Reading an antibody interface on the CI repressor from Paracoccaceae

The most distinctive residue of this site is an arginine at the start of a helix, just after a glycine-containing loop. A second arginine lies one helical turn further on, and nonpolar side chains spread out beside the pair. An antibody that sits here has to satisfy positive charge and cover greasy surface at once. The target is the CI repressor from Paracoccaceae, and the sequence shown may be one domain of it. The binder is an antibody Fv, a heavy-chain and a light-chain variable domain. All the structures here are computer models, and the effects on binding are computed from them, not measured.

Target sequence: MSYVAKIIAVFGGVRPMARTIGQPVSTVQSWKDRESIPDECKVEVLLCANRLGLGIVREDFFPTLPEDQQGAA

Starting binder, heavy chain then light chain: VH: EVQLVQSGAEVKKPGESLKISCKGSGYTFTSYTIGWVRQMPGKGLEWMGFIHPKLSVINYAPSFQGQVTISADKSISTAYLQWSSLKASDTAMYYCARKESDDDYGGYDSWGQGTLVTVSS VL: DIQMTQSPSSLSASVGDRVTITCRASQSVDLLLAWYQQKPGKAPKLLIYAASSLQSGVPSRFSGSGSGTDFTLTISSLQPEDFATYYCQQNEAVFLTFGQGTKVEIK

Here is the predicted structure of the unmutated complex.
Amino acid sequence: MSYVAKIIAVFGGVRPMARTIGQPVSTVQSWKDRESIPDECKVEVLLCANRLGLGIVREDFFPTLPEDQQGAA
Amino acid sequence: EVQLVQSGAEVKKPGESLKISCKGSGYTFTSYTIGWVRQMPGKGLEWMGFIHPKLSVINYAPSFQGQVTISADKSISTAYLQWSSLKASDTAMYYCARKESDDDYGGYDSWGQGTLVTVSS
Amino acid sequence: DIQMTQSPSSLSASVGDRVTITCRASQSVDLLLAWYQQKPGKAPKLLIYAASSLQSGVPSRFSGSGSGTDFTLTISSLQPEDFATYYCQQNEAVFLTFGQGTKVEIK
């Protein structure tokens, strides 16, 4: 499960996300297919999510660290 | 056959908690979002939010944010709608519905029978 | 949020009549519009999705048209079992919204 799939689901799908962030549907679909959002687009995605109260944080744009390697002791 | 079976009608007093359920069968529960819809007596349909069980994503309509909790238990294919402190204005029929998941064009193609919640002094 | 406004709020018609219900979105929803039928005491039933696609099991007398902001549900020959309230719903935005409903009564 990619971080992109989860972010897209938070927006309710590819089309709702594209509408909200002002990108073509094909662009958001390509992010889903590549499992990556370009770094230059992440800030706008975060700002749009925050404006709608969707609960996305900076950490959601990074792969989750393996639990056996985490430093949260 | 796709079925969504909701828990039975509830009669409650203001301030009480409540958790109503929606059990899905006849399909892969985790692959589809479950939406919740309120219908106040004599009124229209109001979309409350959804849960995507596989991705653990929950979304609320703005007017319901902080008012209810949507959740699911994947192990028993069940979605929930929950109040910590009911108000008389929560009196309504509540439906769960499954959205055709992988196509943004899809609608809510299967609905539960509804759960009537009555909150009165 | 995208507001969905249906017209008329109610109507009365005879069996066999052609009935038209409209739905206007406050912003474009492209083709991402669904129509539902709800009979008293029952859950809603999906009739039309993607503005014009007929849901399986729905009689062909129901049809949908439109795109963008203006949408129409048509019942070509009203039947007694079509007495119900009809709702449109957009699913193009993050927050889905229903129209206020149109009640169809048979004379």
């Amino acid at each position: 499960m990619s971080y992109v799939a989860k972010i897209i689901a938070v927006f309710g799908g590819v089309r709702p996300m594209a509408r909200t962030i002002g990108q073509p549907v094909s662009t958001v679909q390509s992010w889903k297919d590549r499992e990556s959002i370009p770094d230059e687009c992440k800030v706008e995605v975060l700002l749009c999510a925050n404006r709608l109260g969707l609960g996305i944080v900076r950490e959601d744009f990074f792969p989750t660290l393996p639990e056996d390697q985490q430093g949260a002791a | 056959e796709v079925q969504l079976v909701q828990s039975g009608a509830e009669v409650k007093k203001p301030g009480e908690s409540l958790k109503i359920s929606c059990k899905g069968s006849g399909y892969t529960f985790t692959s589809y979002t479950i939406g919740w819809v309120r219908q106040m007596p004599g009124k229209g349909l109001e979309w409350m939010g959804f849960i995507h069980p596989k991705l653990s994503v929950i979304n609320y309509a703005p007017s319901f944010q902080g008012q209810v909790t949507i959740s699911a238990d994947k192990s028993i294919s069940t979605a929930y709608l929950q109040w910590s402190s009911l108000k008389a204005s929560d009196t309504a029929m509540y439906y769960c519905a499954r959205k055709e998941s992988d196509d943004d064009y899809g609608g809510y193609d299967s609905w539960g029978q509804g759960t009537l919640v009555t909150v009165s002094s | 949020d995208i507001q969905m406004t249906q017209s008329p709020s109610s109507l009365s018609a005879s069996v066999g009549d052609r009935v038209t219900i409209t739905c206007r979105a406050s912003q474009s929803v492209d083709l991402l519009l669904a129509w539902y039928q709800q009979k008293p005491g029952k859950a809603p039933k999906l009739l039309i999705y993607a503005a014009s696609s007929l849901q399986s099991g729905v009689p062909s007398r129901f049809s949908g048209s439109g795109s963008g902001t203006d949408f129409t549900l048509t019942i070509s020959s009203l039947q007694p079992e079509d007495f119900a309230t009809y709702y449109c719903q957009q699913n193009e935005a993050v927050f889905l919204t229903f129209g206020q409903g149109t009640k169809v009564e048979i004379k």

Residues are numbered sequentially along each chain. The two arginines are the target's Arg15 and Arg19. In the starting model, heavy-chain Asp104 and Tyr105 and light-chain Asp30 and Leu32 meet Arg15, while light-chain Gln27, Ser28 and Glu92 meet Arg19. Light-chain Val94 and Phe95 cover the target's Phe11, Leu52 and Leu54. Heavy-chain Phe50, Leu55, Val57 and Asn59 line the stretch formed by the target's Met1, Lys6, Ala9, Val10 and Gly12.

Trial 1. What happens with tryptophan in place of heavy-chain Val57, in CDR-H2, and glutamate in place of light-chain Gln27, in CDR-L1?

Prediction: the pair is predicted to weaken binding strongly, and the starting design remains the running best. Val57 rests against the target's Lys6, Ala9 and Val10, and Gln27 hydrogen-bonds to Arg19. With both changes, the model no longer places the binder reliably, so no new contacts can be read. Tryptophan's bulk may be too much for a spot that held valine, but the trial does not separate the two changes.

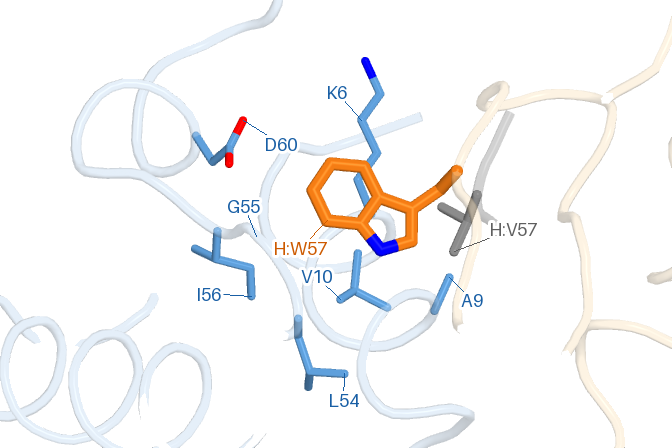
Heavy-chain tryptophan in place of Val57 (old side chain gray, new one orange), near the target's Lys6, Ala9 and Val10 (blue). In every panel, a dashed line is a polar contact in that particular model; only those that persist from model to model count as bonds in the text.

Trial 2. What do isoleucine in place of heavy-chain Leu55, in CDR-H2, and phenylalanine in place of light-chain Leu32, in CDR-L1, do together?

Prediction: predicted affinity decreases, and the running best is unchanged. Leu55 touches the target's Met1; isoleucine touches Met1 and Lys6. Phenylalanine stays against Arg15, as leucine did. Around them, light-chain Asp30 loses its salt bridge with Arg15 while light-chain Glu92 gains one, and heavy-chain Asp104 now bonds to Arg15 through its backbone instead of its side chain. These contacts are rearranged more than lost, and they do not explain the result.

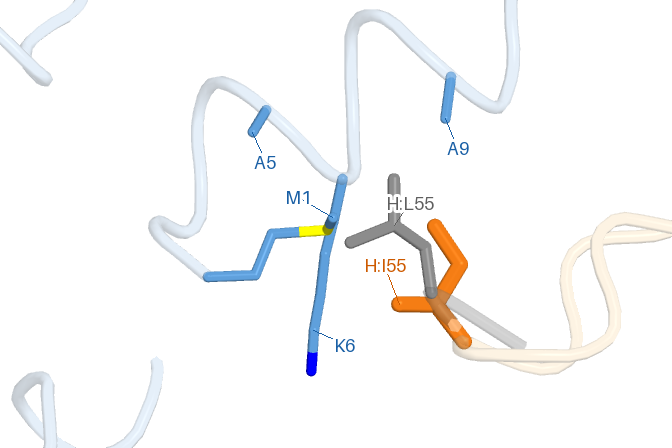
Heavy-chain isoleucine in place of Leu55, near the target's Met1, Ala5, Lys6 and Ala9.

Trial 3. How does the design respond to phenylalanine in place of heavy-chain Tyr105, in CDR-H3, and leucine in place of light-chain Phe95, in CDR-L3?

Prediction: binding is predicted to weaken strongly, so neither change is kept. Tyr105 hydrogen-bonds to and lies against the target's Arg15, and Phe95 covers Leu52 and Leu54. The changed binder has no dependable placement in the model. Losing the aromatic ring at light-chain position 95 may cost nonpolar cover, though the trial cannot say which change matters more.

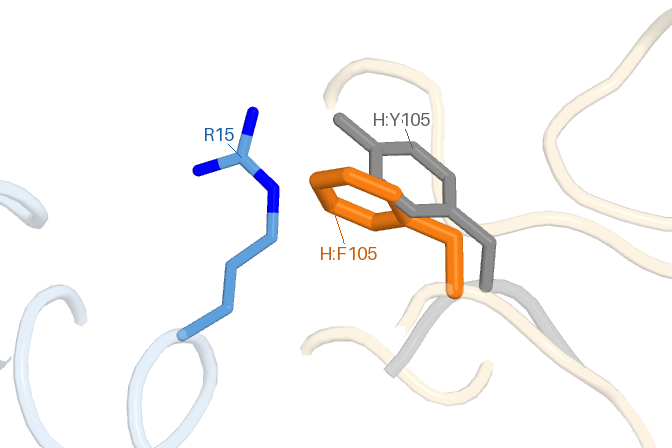
Heavy-chain phenylalanine in place of Tyr105, near the target's Arg15.

Trial 4. What is the effect of methionine in place of heavy-chain Leu55, in CDR-H2, with arginine in place of light-chain Glu92, in CDR-L3?

Prediction: predicted affinity decreases sharply, and the running best stands. Leu55 sits on the target's Met1, and Glu92 forms a salt bridge with Arg19. Neither replacement can be placed with confidence. Arginine at position 92 puts positive charge where it would face positive charge, a likely source of repulsion, but the methionine came along with it and cannot be cleared.

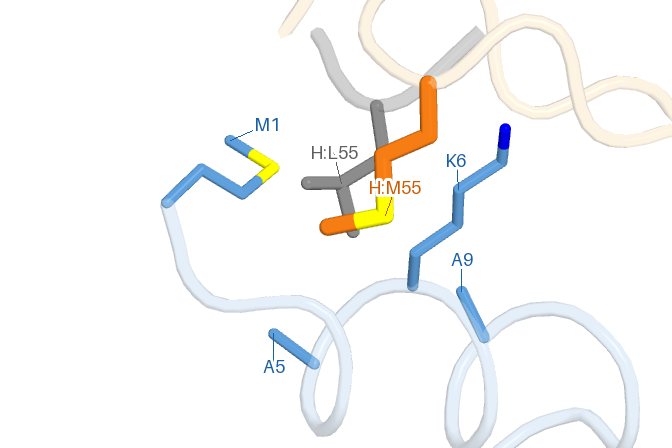
Heavy-chain methionine in place of Leu55, near the target's Met1, Ala5, Lys6 and Ala9.

Trial 5. What follows from glycine in place of heavy-chain Asp104, in CDR-H3, and aspartate in place of light-chain Asn91, in CDR-L3?

Prediction: the combination is predicted to weaken binding, and it is set aside. Asp104 lies against the target's Arg15 and hydrogen-bonds to its backbone; glycine holds no lasting contact there. Asn91 only grazed Pro16, and aspartate loses even that. Light-chain Glu92 gains a salt bridge with Arg15 and light-chain Val94 reaches Pro16, without rescuing the prediction. The loss of Asp104's side chain is a plausible cause, not an isolated one.

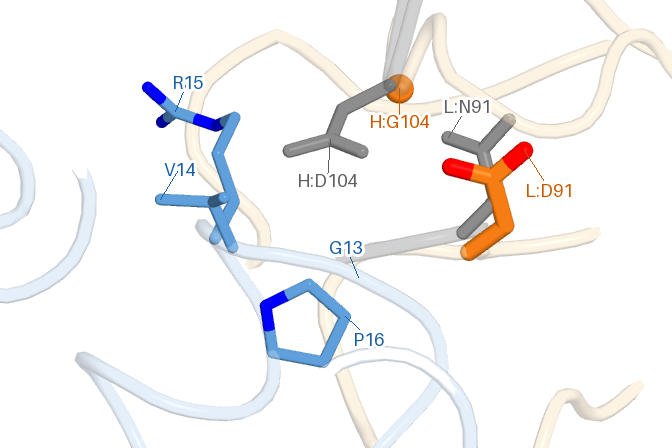
Heavy-chain glycine in place of Asp104 and light-chain aspartate in place of Asn91, near the target's Gly13, Val14, Arg15 and Pro16.

Trial 6. Does isoleucine in place of light-chain Val94, in CDR-L3, alter the fit?

Prediction: yes, predicted affinity decreases, and valine stays. Val94 rests on the target's Phe11, Leu52 and Leu54. Isoleucine keeps Phe11 and Leu54 but gives up Leu52. Both side chains are nonpolar, so the slightly larger size is the likelier problem.

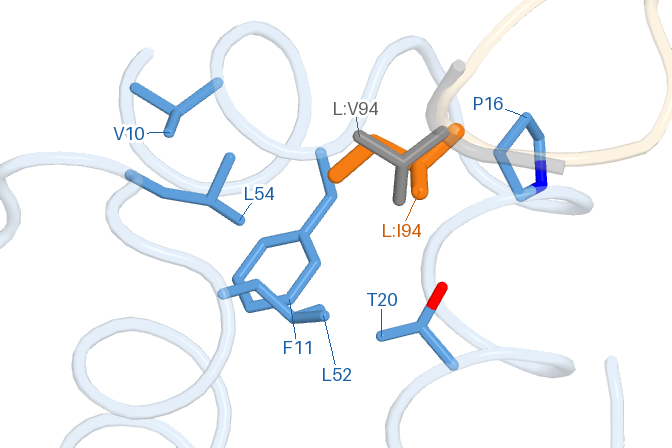
Light-chain isoleucine in place of Val94, near the target's Val10, Phe11, Leu52 and Leu54.

Trial 7. What if lysine takes the place of heavy-chain Asp104, in CDR-H3, with nothing else changed?

Prediction: this change is predicted to weaken binding, leaving the running best as it was. Aspartate's contact with the target's Arg15, including the hydrogen bond to its backbone, disappears. Lysine merely brushes Gln29 instead, and light-chain Val94 picks up contact with Pro16. Swapping a negative side chain for a positive one beside an arginine probably explains the loss.

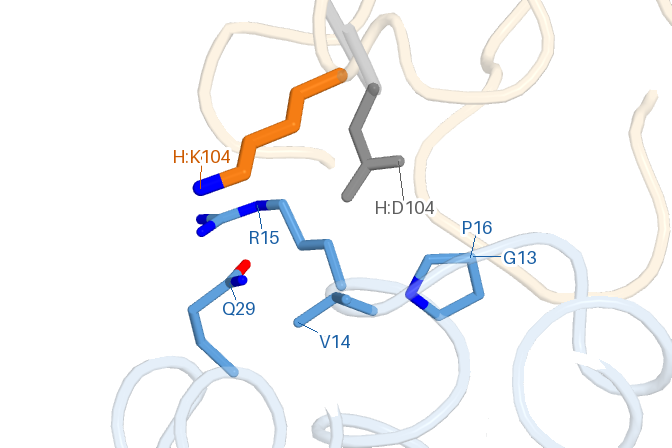
Heavy-chain lysine in place of Asp104, near the target's Arg15, Pro16 and Gln29.

Trial 8. How do glutamine in place of light-chain Asn91 and proline in place of light-chain Val94, both in CDR-L3, fare?

Prediction: predicted affinity decreases, and both are dropped. Asn91 had only a light touch on the target's Pro16, whereas Val94 covered Phe11, Leu52 and Leu54. The new model is too uncertain to show what replaces these contacts. Proline restricts the backbone, which may disturb the loop, but the glutamine is not ruled out as a contributor.

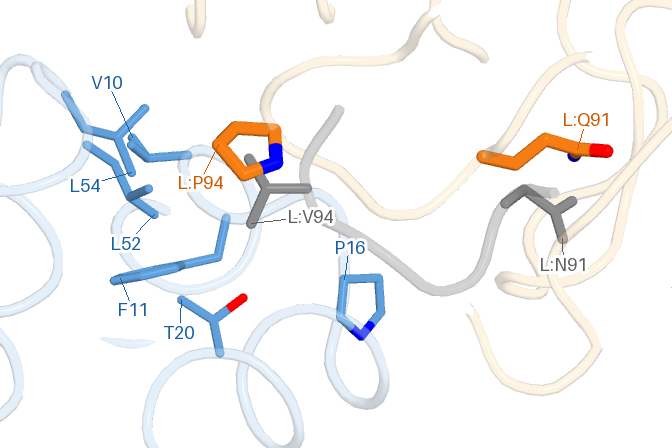
Light-chain proline in place of Val94 and glutamine in place of Asn91, near the target's Phe11, Pro16, Leu52 and Leu54.

Trial 9. What do glycine in place of heavy-chain Asn59, in CDR-H2, and serine in place of heavy-chain Tyr105, in CDR-H3, do as a pair?

Prediction: the pair is predicted to strengthen binding, and both changes are carried forward in a new running best. Asn59's hydrogen bond to the backbone of the target's Val10 is gone, as is Tyr105's contact with Arg15; neither replacement holds a steady contact. Elsewhere, heavy-chain His52 now meets Ala9, Leu55 reaches Ala5, and Asp102 forms a salt bridge with Lys32, while Phe50 leaves Gly12. Smaller side chains may let the heavy chain settle differently, but the credit belongs to the pair.

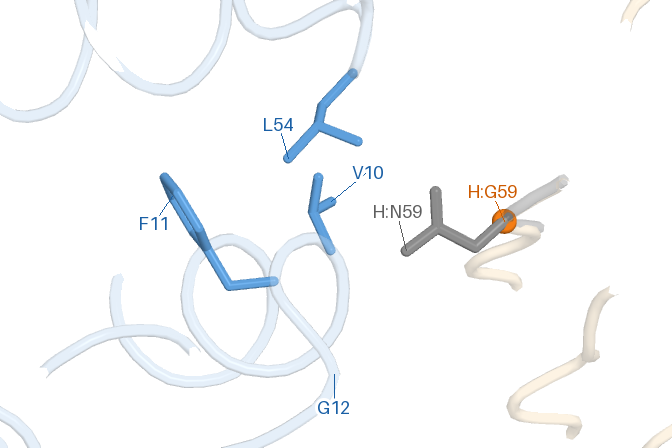
Heavy-chain glycine in place of Asn59, near the target's Val10, Phe11, Gly12 and Leu54.

Trial 10. What happens to this running best with tryptophan in place of heavy-chain Lys54, in CDR-H2, and lysine in place of light-chain Glu92, in CDR-L3?

Prediction: binding is predicted to weaken strongly, and the running best holds. Lys54 makes only marginal contact with the target's Met1, while Glu92 forms a salt bridge with Arg19. The model finds no trustworthy placement for the changed binder. Lysine facing arginine suggests charge repulsion, with tryptophan's share unknown.

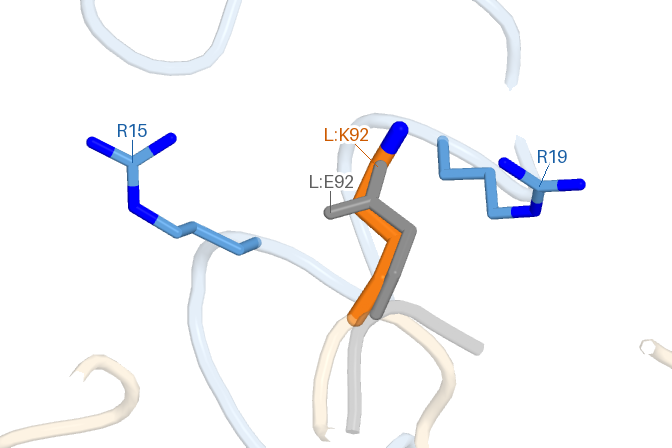
Light-chain lysine in place of Glu92, laid onto the earlier design's pose, near the target's Arg15 and Arg19.

Trial 11. What is the result of glutamate in place of heavy-chain Leu55, in CDR-H2, and isoleucine in place of heavy-chain Asp104, in CDR-H3?

Prediction: predicted affinity falls sharply, and neither change is retained. Leu55 rests on the target's Met1 and Ala5; Asp104 lies against Gly13 and Arg15 and hydrogen-bonds to the backbone of Val14 and Arg15. No reliable interface emerges afterwards. Isoleucine's side chain cannot form those hydrogen bonds, and glutamate brings charge to a nonpolar contact, so either could contribute.

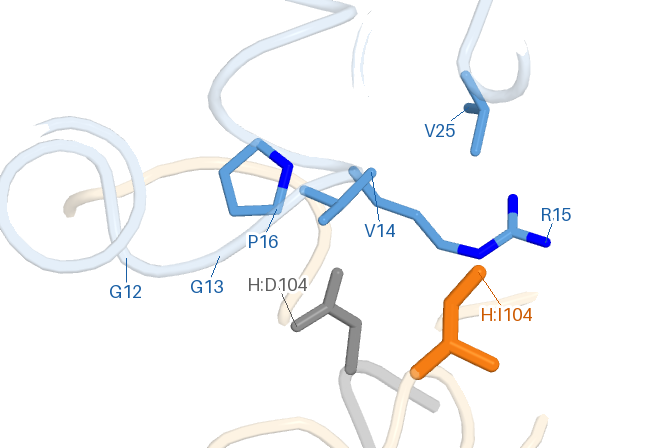
Heavy-chain isoleucine in place of Asp104, laid onto the earlier design's pose, near the target's Gly13, Val14 and Arg15.

Trial 12. Can tyrosine stand in place of heavy-chain Phe50, in CDR-H2?

Prediction: the change is predicted to weaken binding strongly, so phenylalanine stays. Phe50 makes only slight contact with the target's Ala9 in the running best, and tyrosine gains a hydrogen bond to Ala9's backbone. The contacts therefore do not account for the drop. An added polar group in a setting that suits a nonpolar ring is one possibility.

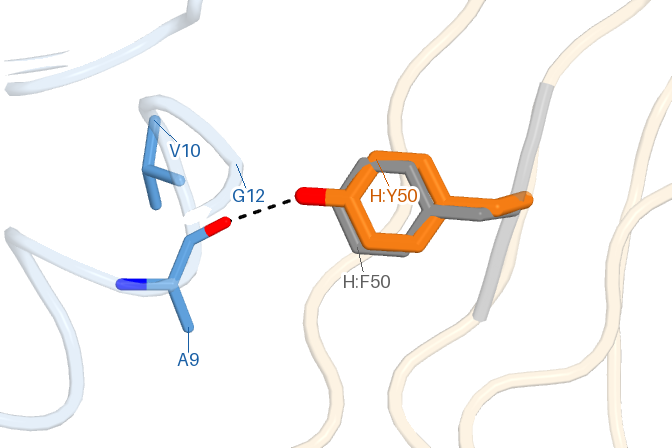
Heavy-chain tyrosine in place of Phe50, near the target's Ala9, Val10 and Gly12.

Trial 13. What does glycine in place of heavy-chain His52, in CDR-H2, change?

Prediction: predicted affinity decreases greatly, and histidine is kept. His52 lies against the target's Ala9. Glycine has no side chain to cover that surface, which probably matters, although the model's uncertain placement leaves the new arrangement unreadable.

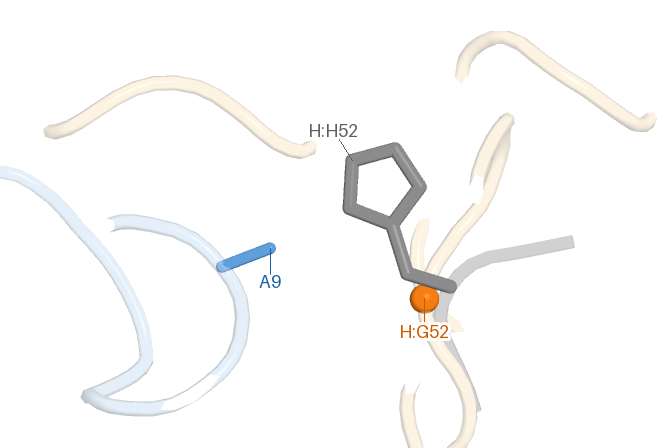
Heavy-chain glycine in place of His52, laid onto the earlier design's pose, near the target's Ala9.

Trial 14. And isoleucine in place of heavy-chain Phe50, in CDR-H2?

Prediction: binding is again predicted to weaken strongly, with the running best unaltered. Phe50's faint contact with the target's Ala9 is too little to explain so large an effect, and the isoleucine version has no dependable pose. Isoleucine is nonpolar but not aromatic, so the ring itself may be important here.

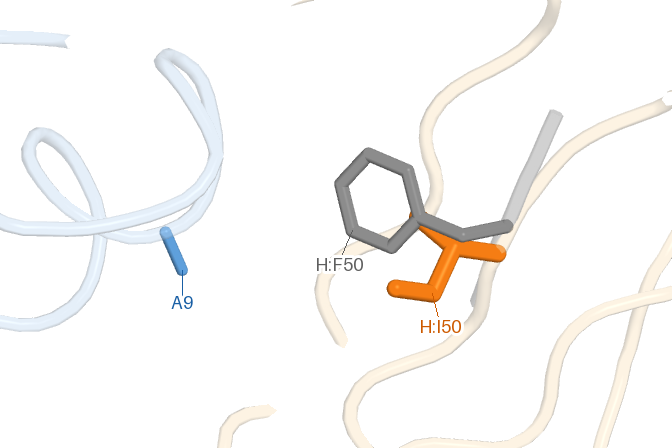
Heavy-chain isoleucine in place of Phe50, near the target's Ala9.

Trial 15. What does tryptophan in place of heavy-chain Val57, in CDR-H2, do on its own?

Prediction: it is predicted to weaken binding strongly, and valine remains. Val57 rests on the target's Ala9 and Val10, and the model cannot settle on a position for the tryptophan version. With no partner change to share the blame, excess size is the natural inference.

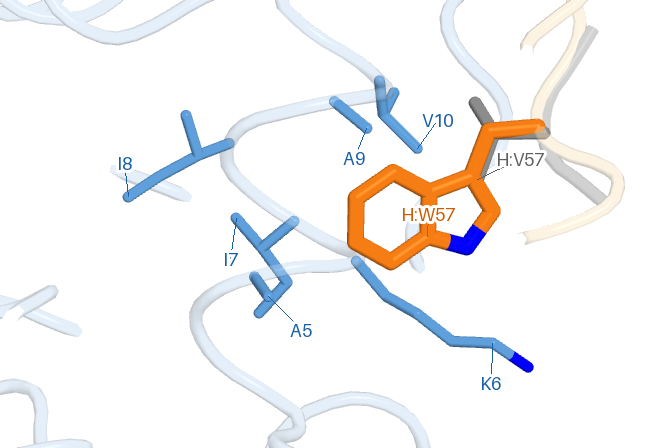
Heavy-chain tryptophan in place of Val57, laid onto the earlier design's pose, near the target's Lys6, Ala9 and Val10.

Trial 16. How about phenylalanine in place of heavy-chain Val57, in CDR-H2, with glutamate in place of heavy-chain Asp102, in CDR-H3?

Prediction: predicted affinity decreases sharply, and both are discarded. Val57 covers the target's Ala9 and Val10, and Asp102 forms a salt bridge with Lys32. Neither contact can be traced in the uncertain new model. Glutamate keeps the negative charge, so phenylalanine's bulk is the simpler suspect, but the longer acidic side chain may also play a part.

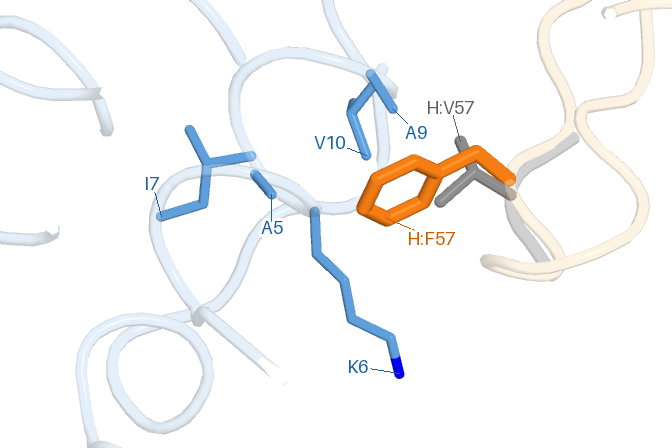
Heavy-chain phenylalanine in place of Val57, laid onto the earlier design's pose, near the target's Lys6, Ala9 and Val10.

Trial 17. What does serine in place of light-chain Glu92, in CDR-L3, do?

Prediction: the change is predicted to strengthen binding, and it joins the running best. Glu92's salt bridge with the target's Arg19 gives way to a hydrogen bond from serine, and light-chain Asp30 loses its salt bridge with Arg15. On contacts alone this looks like a loss, so they do not explain the gain. Serine is at least small, polar and free of positive charge.

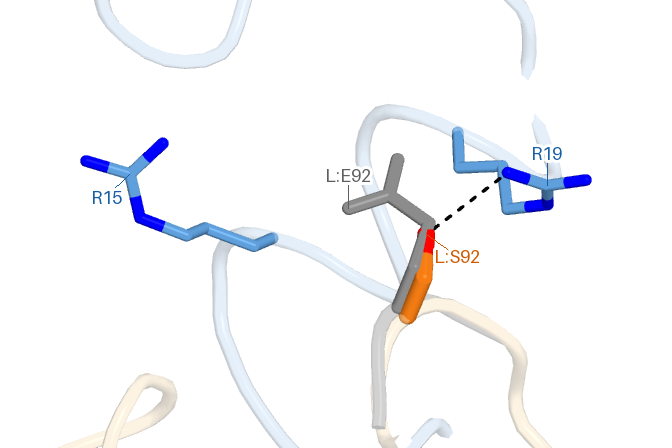
Light-chain serine in place of Glu92, near the target's Arg15 and Arg19.

The overall best design therefore carries glycine in place of heavy-chain Asn59, serine in place of heavy-chain Tyr105 and serine in place of light-chain Glu92. Its predicted affinity is far higher than that of the starting design, and its modelled interface is a confident one. Whether it binds in reality is unknown.

Final binder, heavy chain then light chain: VH: EVQLVQSGAEVKKPGESLKISCKGSGYTFTSYTIGWVRQMPGKGLEWMGFIHPKLSVIGYAPSFQGQVTISADKSISTAYLQWSSLKASDTAMYYCARKESDDDSGGYDSWGQGTLVTVSS VL: DIQMTQSPSSLSASVGDRVTITCRASQSVDLLLAWYQQKPGKAPKLLIYAASSLQSGVPSRFSGSGSGTDFTLTISSLQPEDFATYYCQQNSAVFLTFGQGTKVEIK

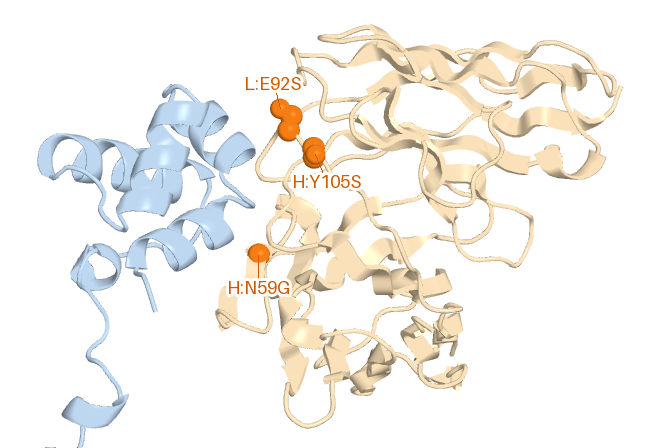
The whole final complex, with the target pale blue, the binder pale orange and the side chains that differ from the start shown as orange spheres.

What does this target want from a binder? Along the heavy chain, the predictions favor phenylalanine at position 50, where tyrosine and isoleucine each cost a great deal alone, and histidine over glycine at 52. They favor a compact valine at 57: tryptophan fails by itself, and phenylalanine fails alongside another change. Leucine suits position 55, against the target's Met1 and Ala5, though its alternatives were only tried in pairs. Aspartate suits 104, beside Arg15; lysine is worse alone, and glycine and isoleucine are worse in company. Glycine at 59 and serine at 105 are favored together, with their shares unknown.

On the light chain, valine at 94 and phenylalanine at 95 cover the target's Leu52 and Leu54, with the evidence firmer for valine. Small, polar serine is favored over glutamate at 92, facing Arg19. Gln27 and Ser28 also bond to Arg19, and Leu32 rests on Arg15, but no trial tests any of these three alone.

The predictions advise against large aromatic side chains at heavy-chain position 57 and, more tentatively at light-chain position 92, against positive charge turned toward the arginines. They also caution against judging a change by its contacts alone: a lost salt bridge can accompany a predicted gain, and a new hydrogen bond a predicted loss.